Reading an arginine-rich surface: a nanobody against ribosome-binding factor A

How does a binder hold a surface crowded with positive charge, yet dotted with acids, a histidine and an exposed aromatic ring? That is the chemical problem at this site on ribosome-binding factor A from the Patescibacteria group, a protein whose family helps mature the small ribosomal subunit. Acidic side chains on the binder can pair with the arginines and lysine, basic ones must find the scattered acids, and flat or greasy ones must cover what lies between. The binder is a nanobody, which reaches its target mainly through three loops, CDR1, CDR2 and CDR3.

Every structure and every effect on binding described here is calculated, not measured. Whether any of these designs really binds is unknown.

The target sequence is: MSGHRDQAEEALLMRLAARYIAREANRDSLITPTRATLAPGRTKATVYVSVFPDTAVESALSFLRRRQHDFFEFLKKESRLSPIPGVRFEFDLGEKNRQHLDDISRKL

The starting nanobody is: EVKLVESGGGLVQPGGSLRLSCAASGSTRIINAMGWYRQTPGKQRDLVADINSNGIAWYGDSVKGRFTISRDNTKNTVYLQMNSLKPEDTAVYYCYGILGKDDEYWGQGTQVTVSS

Residues are numbered sequentially along each chain, not by an antibody scheme. In the starting model, the binder's CDR3 supplies much of the charge pairing: Asp102 with target Arg66 and Arg67, Glu104 with target Arg65, and Lys101 with target Asp70. In CDR2, binder Trp58 lies against target Lys44, Gly86, Val87 and Arg88, while the backbone of binder Ala57 hydrogen-bonds to target Lys44. This design is the first template, and each new design is compared with the template of the moment.

What happens when N32R in CDR1 is combined with N52W and W58F in CDR2? Predicted binding is improved, and all three mutations enter the template. Binder residue 32 goes from grazing target His69 to packing on it. Residue 52, which had no steady partner, becomes a tryptophan lying against target Gln68, His69, Phe72 and Gly86. Phe58 keeps the target neighbors that Trp58 had. The broad new aromatic contact at 52 probably helps, but the three mutations are not separated, so none can take the credit.

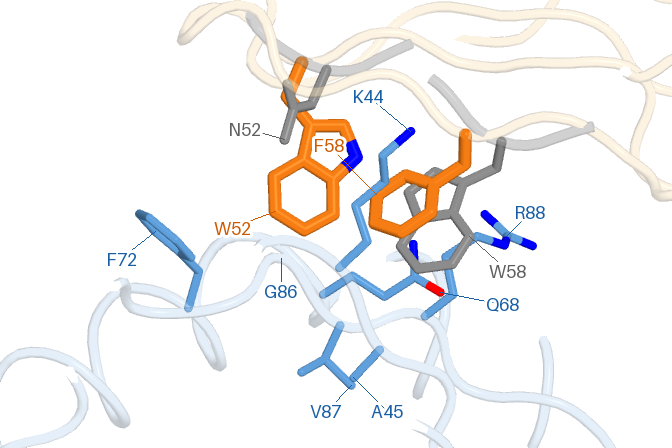
Close-up of W58F and N52W, with the old side chains gray, the new ones orange, and target residues including Lys44, Gln68, Phe72 and Arg88 blue. These views use one predicted model apiece and draw its polar contacts as dashes; the text goes by what most predictions agree on, which may be fewer bonds.

What does D103Q do, replacing a negative CDR3 side chain with a neutral one? The calculation leaves predicted binding essentially unchanged, and the template stays as it was. Neither Asp103 nor Gln103 has a steady contact with the target, which fits a position where the side chain matters little.

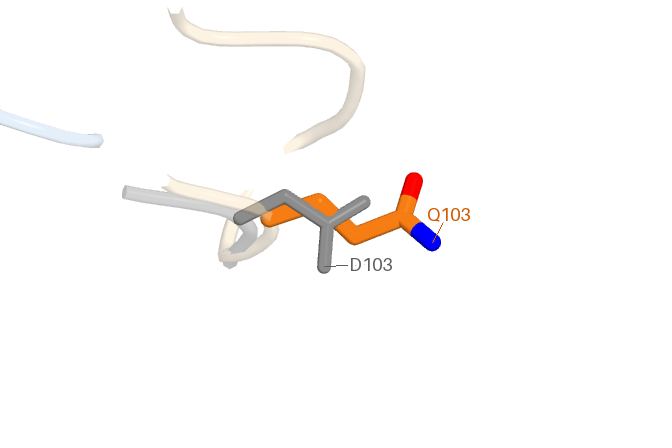
Close-up of D103Q, with no target residue close enough to be drawn.

What does A33S do, adding a small polar group in CDR1? The design scores level with the template, which is kept. Ser33 only brushes target His69. Elsewhere, binder Ile98 gains packing on target Arg65 and the backbone of binder Lys101 gains a hydrogen bond to target Arg66, while binder Ile56 loses its packing on target Phe72. These gains and losses may roughly offset one another.

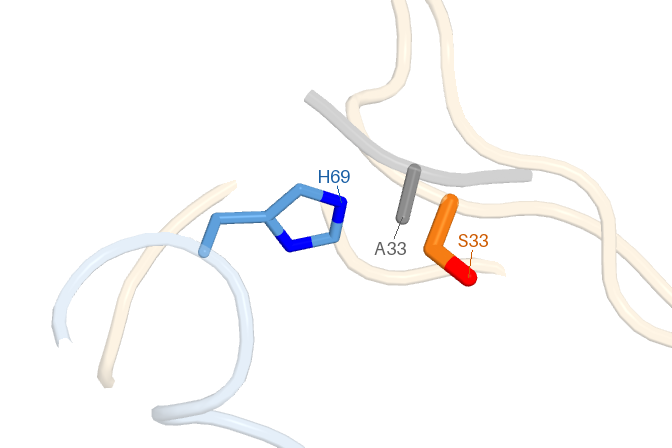
Close-up of A33S beside target His69.

How does the template respond to A57T in CDR2 together with D103Q and E104D in CDR3? This design scores above the template and replaces it, so Thr57, Gln103 and Asp104 are carried forward. The backbone hydrogen bond from binder residue 57 to target Lys44 survives, and Gln103 still touches nothing steadily. Asp104 keeps its packing on target Arg66 but gives up the salt bridge that Glu104 made with target Arg65, while binder Trp106 now packs on that arginine. The contacts do not show clearly why the sum is favorable. D103Q was neutral when tried alone, but the shares of the other two remain unknown.

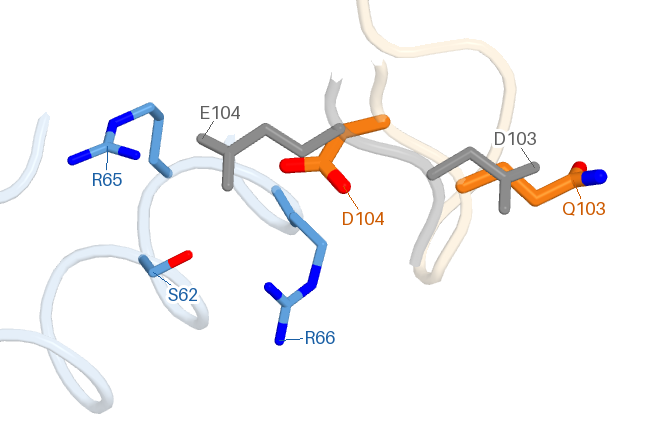
Close-up of E104D and D103Q, with target Ser62, Arg65 and Arg66.

What if R32Q, F58D and D104Y are made together, one in each CDR? The combination is predicted to destabilize the complex severely, and the template stands. In the template, binder Arg32 packs on target His69, Phe58 covers target Lys44, Gly86, Val87 and Arg88, and Asp104 lies on target Arg66. The new design settles into no dependable pose, so its own contacts cannot be read. Losing the aromatic surface at 58 is a plausible part of the damage, though the mutations are not tested apart.

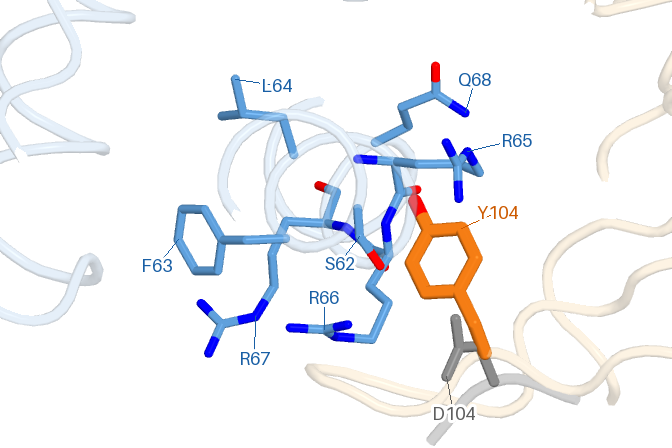
Close-up of D104Y, the variant laid onto the earlier design's pose, with target residues including Ser62, Arg65, Arg66 and Arg67.

What does S53R do, placing a long positive side chain in CDR2? It is disfavored by the calculation, and the template is retained. Ser53 lightly touches target His69; Arg53 has no steady contact at all. The likely cost is a bulky charge that finds no partner.

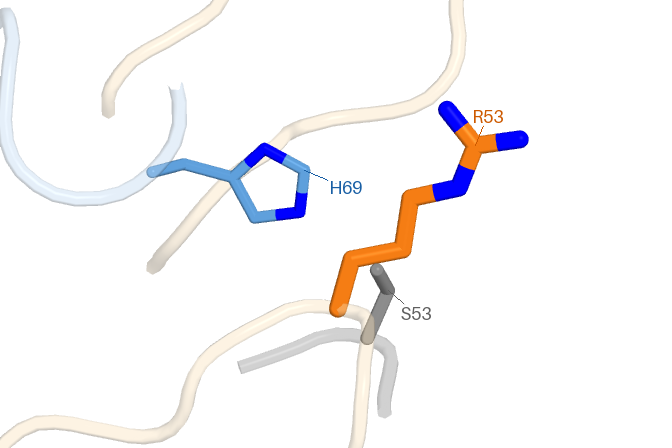
Close-up of S53R near target His69.

How does the interface take T57I in CDR2 with G100L and K101L in CDR3, all toward greasier side chains? The modelled interface deteriorates sharply, and the template does not change. Binder Lys101 had a salt bridge with target Glu24, a backbone hydrogen bond to target Arg67, and packing on target Arg67 and Asp70. Gly100 only skimmed target Arg66, and the backbone of Thr57 held target Lys44. No trustworthy arrangement emerges for the new side chains. Leucine cannot replace the charge of Lys101, which may contribute, but the blame cannot be divided.

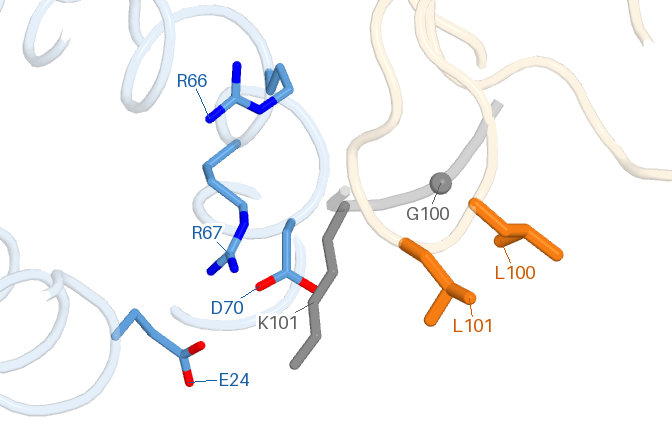
Close-up of K101L and G100L, the variant laid onto the earlier design's pose, with target Glu24, Arg66, Arg67 and Asp70.

What follows from F58Y in CDR2 with Y96L and G100A in CDR3? The design scores far below the template, which remains in place. Before the change, binder Phe58 packs on target Lys44, Gly86, Val87 and Arg88, Tyr96 packs on target Arg65, and Gly100 just reaches target Arg66. Afterward the model gives no reliable placement. Y96L removes an aromatic ring beside an arginine, a possible loss, yet this design alone cannot single it out.

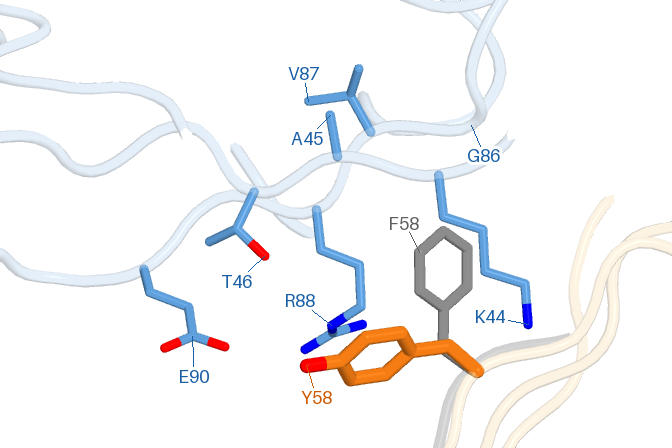
Close-up of F58Y, the variant laid onto the earlier design's pose, with target residues including Lys44, Gly86, Val87 and Arg88.

What does D50Q do, removing a negative charge in CDR2 while keeping a polar side chain? Predicted binding is greatly reduced, and the template is kept. Asp50 forms a salt bridge with target Arg88; the Gln50 side chain instead hydrogen-bonds to the backbone of target Arg66. Binder Arg32 also gains a salt bridge with target Asp70, but that does not rescue the design. The simplest inference is that neutral glutamine cannot replace the charge pairing with Arg88.

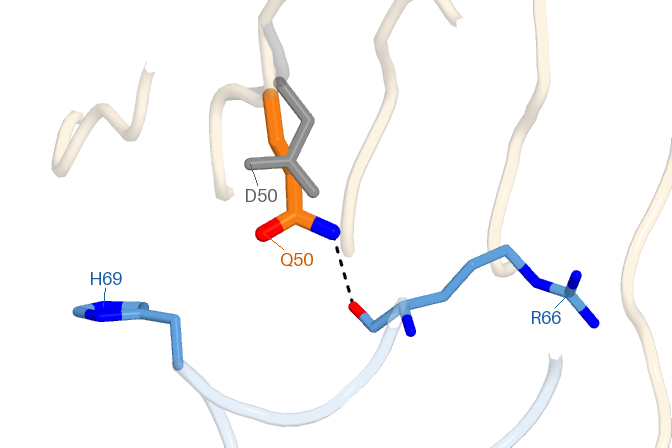
Close-up of D50Q, the old binder laid onto the new pose, with target Arg66 and His69.

What does I56V do, trimming a greasy CDR2 side chain slightly? The design scores below the template, so Ile56 stays. Isoleucine packs on target Phe72, whereas valine makes only slight contact with target Gly86. The smaller side chain probably covers less of the greasy surface.

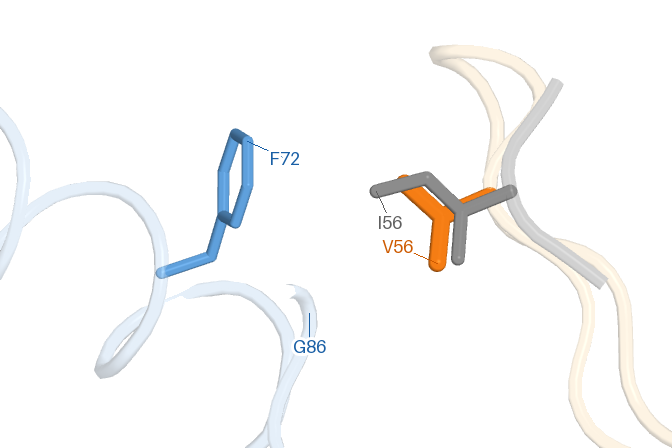
Close-up of I56V, with target Phe72 and Gly86.

How do W52L and N54R in CDR2 behave alongside D102N in CDR3? The trio is strongly disfavored by the calculation, and the template carries on. Binder Trp52 had been spread over target Gln68, His69, Phe72 and Gly86, Asn54 touched Phe72 lightly, and Asp102 formed a salt bridge with target Arg67. The new pose is too uncertain to interpret. Asparagine lacks the charge for that salt bridge and leucine lacks an aromatic ring; either loss could matter, and neither is isolated.

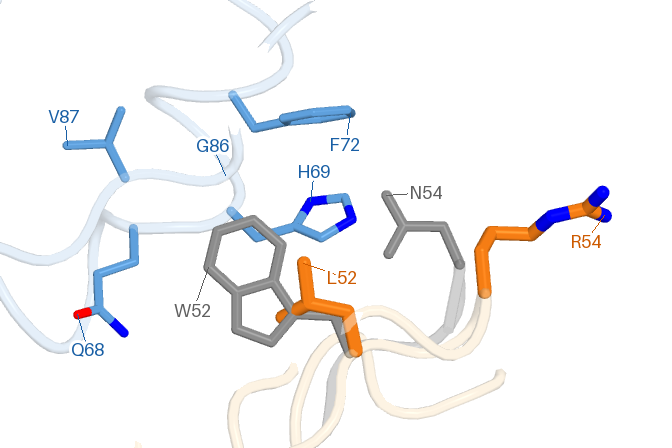
Close-up of W52L and N54R, the variant laid onto the earlier design's pose, with target residues including Gln68, His69, Phe72 and Gly86.

What if R32N in CDR1 joins W52L and T57A in CDR2? Predicted binding falls far below that of the template, which is unchanged. At stake are the packing of binder Arg32 on target His69, the broad contact of Trp52, and the backbone hydrogen bond from Thr57 to target Lys44. The model is not confident where the replacements sit. W52L again accompanies a large loss, which is suggestive but not proof, since other mutations are present both times.

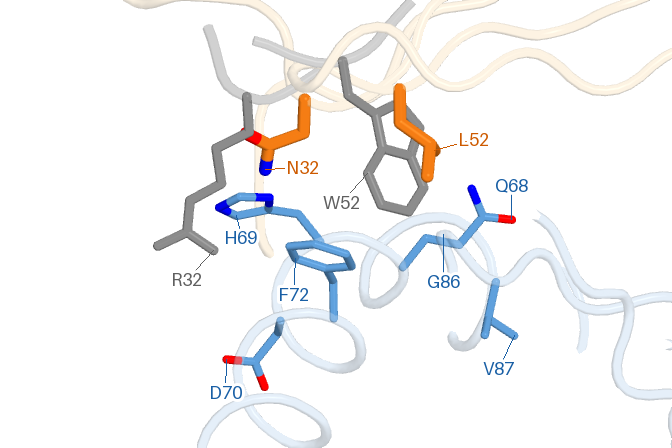
Close-up of W52L and R32N, with target residues including Gln68, His69, Asp70 and Phe72.

What does A33S do now that the template carries Thr57, Gln103 and Asp104? This time the modelled interface improves, and Ser33 joins the template. Ser33 hydrogen-bonds to target His69, binder Asp50 gains a hydrogen bond to target Gln68, and binder Ile98 packs on Gln68 and His69. Binder Ile56 again loses its packing on target Phe72. The new polar contact plausibly tips the balance, and the contrast with the earlier result shows that a mutation's value depends on its surroundings.

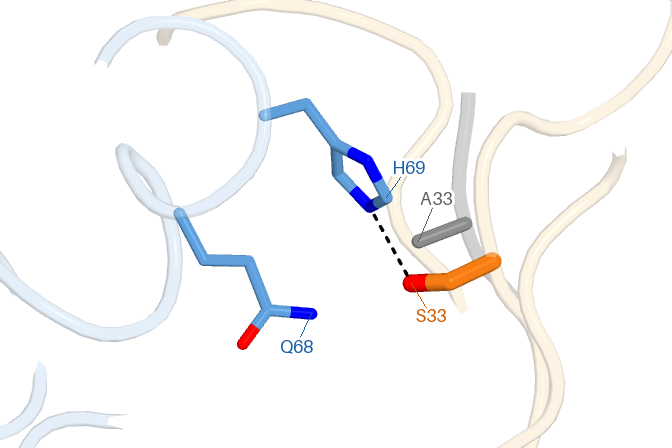
Close-up of A33S, with target Gln68 and His69.

What does Y96F do, removing only a hydroxyl group in CDR3? The mutation is predicted to destabilize the complex, and Tyr96 is retained. Tyr96 packs on target Arg65; Phe96 makes no steady contact. Binder Tyr37 gains a hydrogen bond to Arg65, and the backbone of binder Arg32 gains one to target His69, but the hydrogen bonds from Ser33 to His69 and from Asp50 to Gln68 disappear. The hydroxyl seems to matter here, because an aromatic ring alone does not preserve the contact.

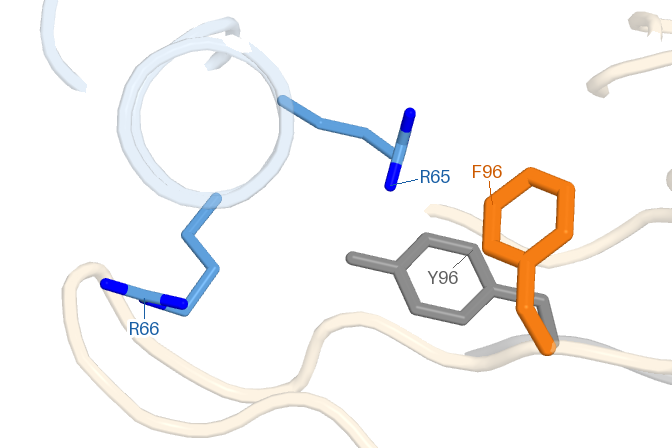
Close-up of Y96F, with target Arg65 and Arg66.

What happens with S33Y in CDR1 plus K101R and D104E in CDR3? The complex is predicted to be far less stable, and the template holds. Binder Ser33 had its hydrogen bond to target His69, Lys101 its salt bridge with target Glu24, and Asp104 its packing on target Arg66. No clear pose replaces them. K101R and D104E both preserve charge, so charge alone does not explain the result; the bulk of Tyr33 is one suspect among three mutations.

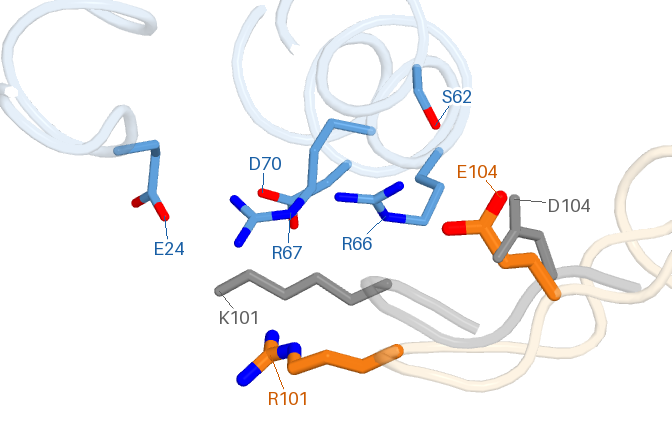
Close-up of K101R and D104E, the variant laid onto the earlier design's pose, with target residues including Glu24, Arg66, Arg67 and Asp70.

What does S33L do by itself, exchanging a small polar side chain for a larger greasy one? The design scores far below the template, so Ser33 stays. The hydrogen bond to target His69 cannot be kept by leucine's side chain, and the model offers no confident new position. Lost polarity and added size are both reasonable explanations.

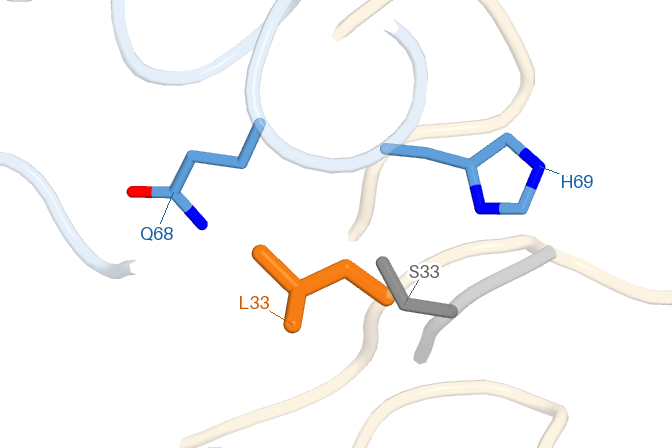
Close-up of S33L, with target Gln68 and His69.

What does T57V do, replacing a polar CDR2 side chain with a greasy one of similar size? It is favored by the calculation, and Val57 enters the template. The backbone hydrogen bond from residue 57 to target Lys44 is unchanged, as expected for a contact that does not use the side chain. Binder Arg32 gains a salt bridge with target Glu73, which may help, though the contacts do not show how the mutation brings it about.

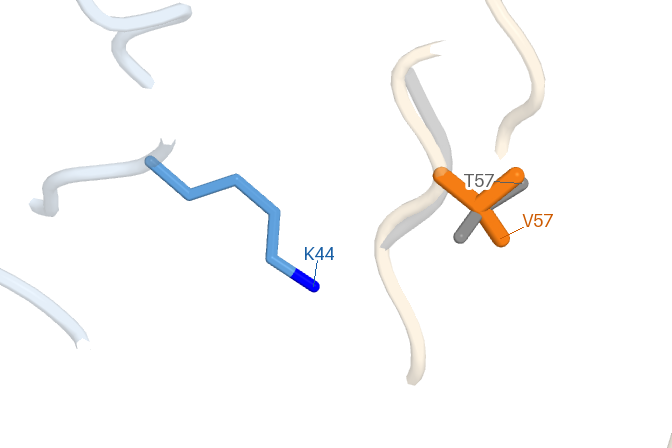
Close-up of T57V beside target Lys44.

The best design overall is this one, predicted to bind far better than the starting nanobody. It differs from the start by N32R, A33S, N52W, A57V, W58F, D103Q and E104D.

The final nanobody is: EVKLVESGGGLVQPGGSLRLSCAASGSTRIIRSMGWYRQTPGKQRDLVADIWSNGIVFYGDSVKGRFTISRDNTKNTVYLQMNSLKPEDTAVYYCYGILGKDQDYWGQGTQVTVSS

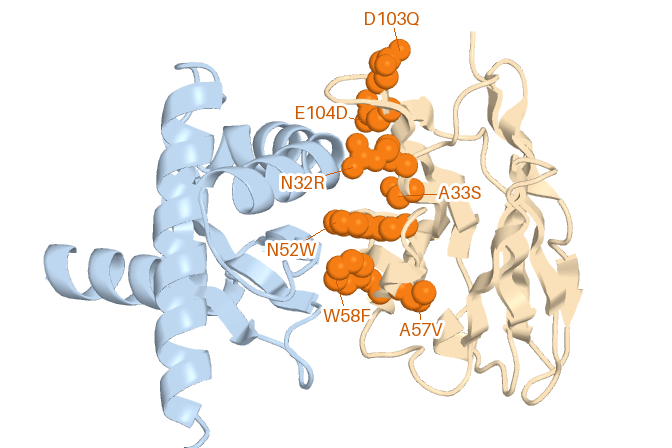
The whole final complex, with the target pale blue, the binder pale orange, and the side chains that differ from the start shown as orange spheres.

What, then, does this target want from a binder? The clearest answers come from mutations tested alone. The predictions favor a negative Asp50 to face target Arg88, a small polar Ser33 beside target His69, and Tyr96, ring and hydroxyl together, against target Arg65. They favor isoleucine over valine at 56, serine over arginine at 53, and valine over threonine at 57, where the backbone holds target Lys44. Position 103 tolerates either aspartate or glutamine.

Other lessons are less certain because the mutations came in groups. An aromatic Trp52 across target Gln68, His69, Phe72 and Gly86, and Phe58 against target Lys44, Gly86 and Arg88, both belong to the best design. So do Arg32, near target His69 and Glu73, and Asp104, on target Arg66. Lys101, paired with target Glu24, and Asp102, paired with target Arg66 and Arg67, are also best left alone on present evidence, though neither has been tested singly.

What the predictions advise against is removing the acid at 50, putting a large greasy side chain at 33, or adding a positive charge at 53 where it finds no partner. They also counsel retesting a neutral mutation once its surroundings change, as A33S shows.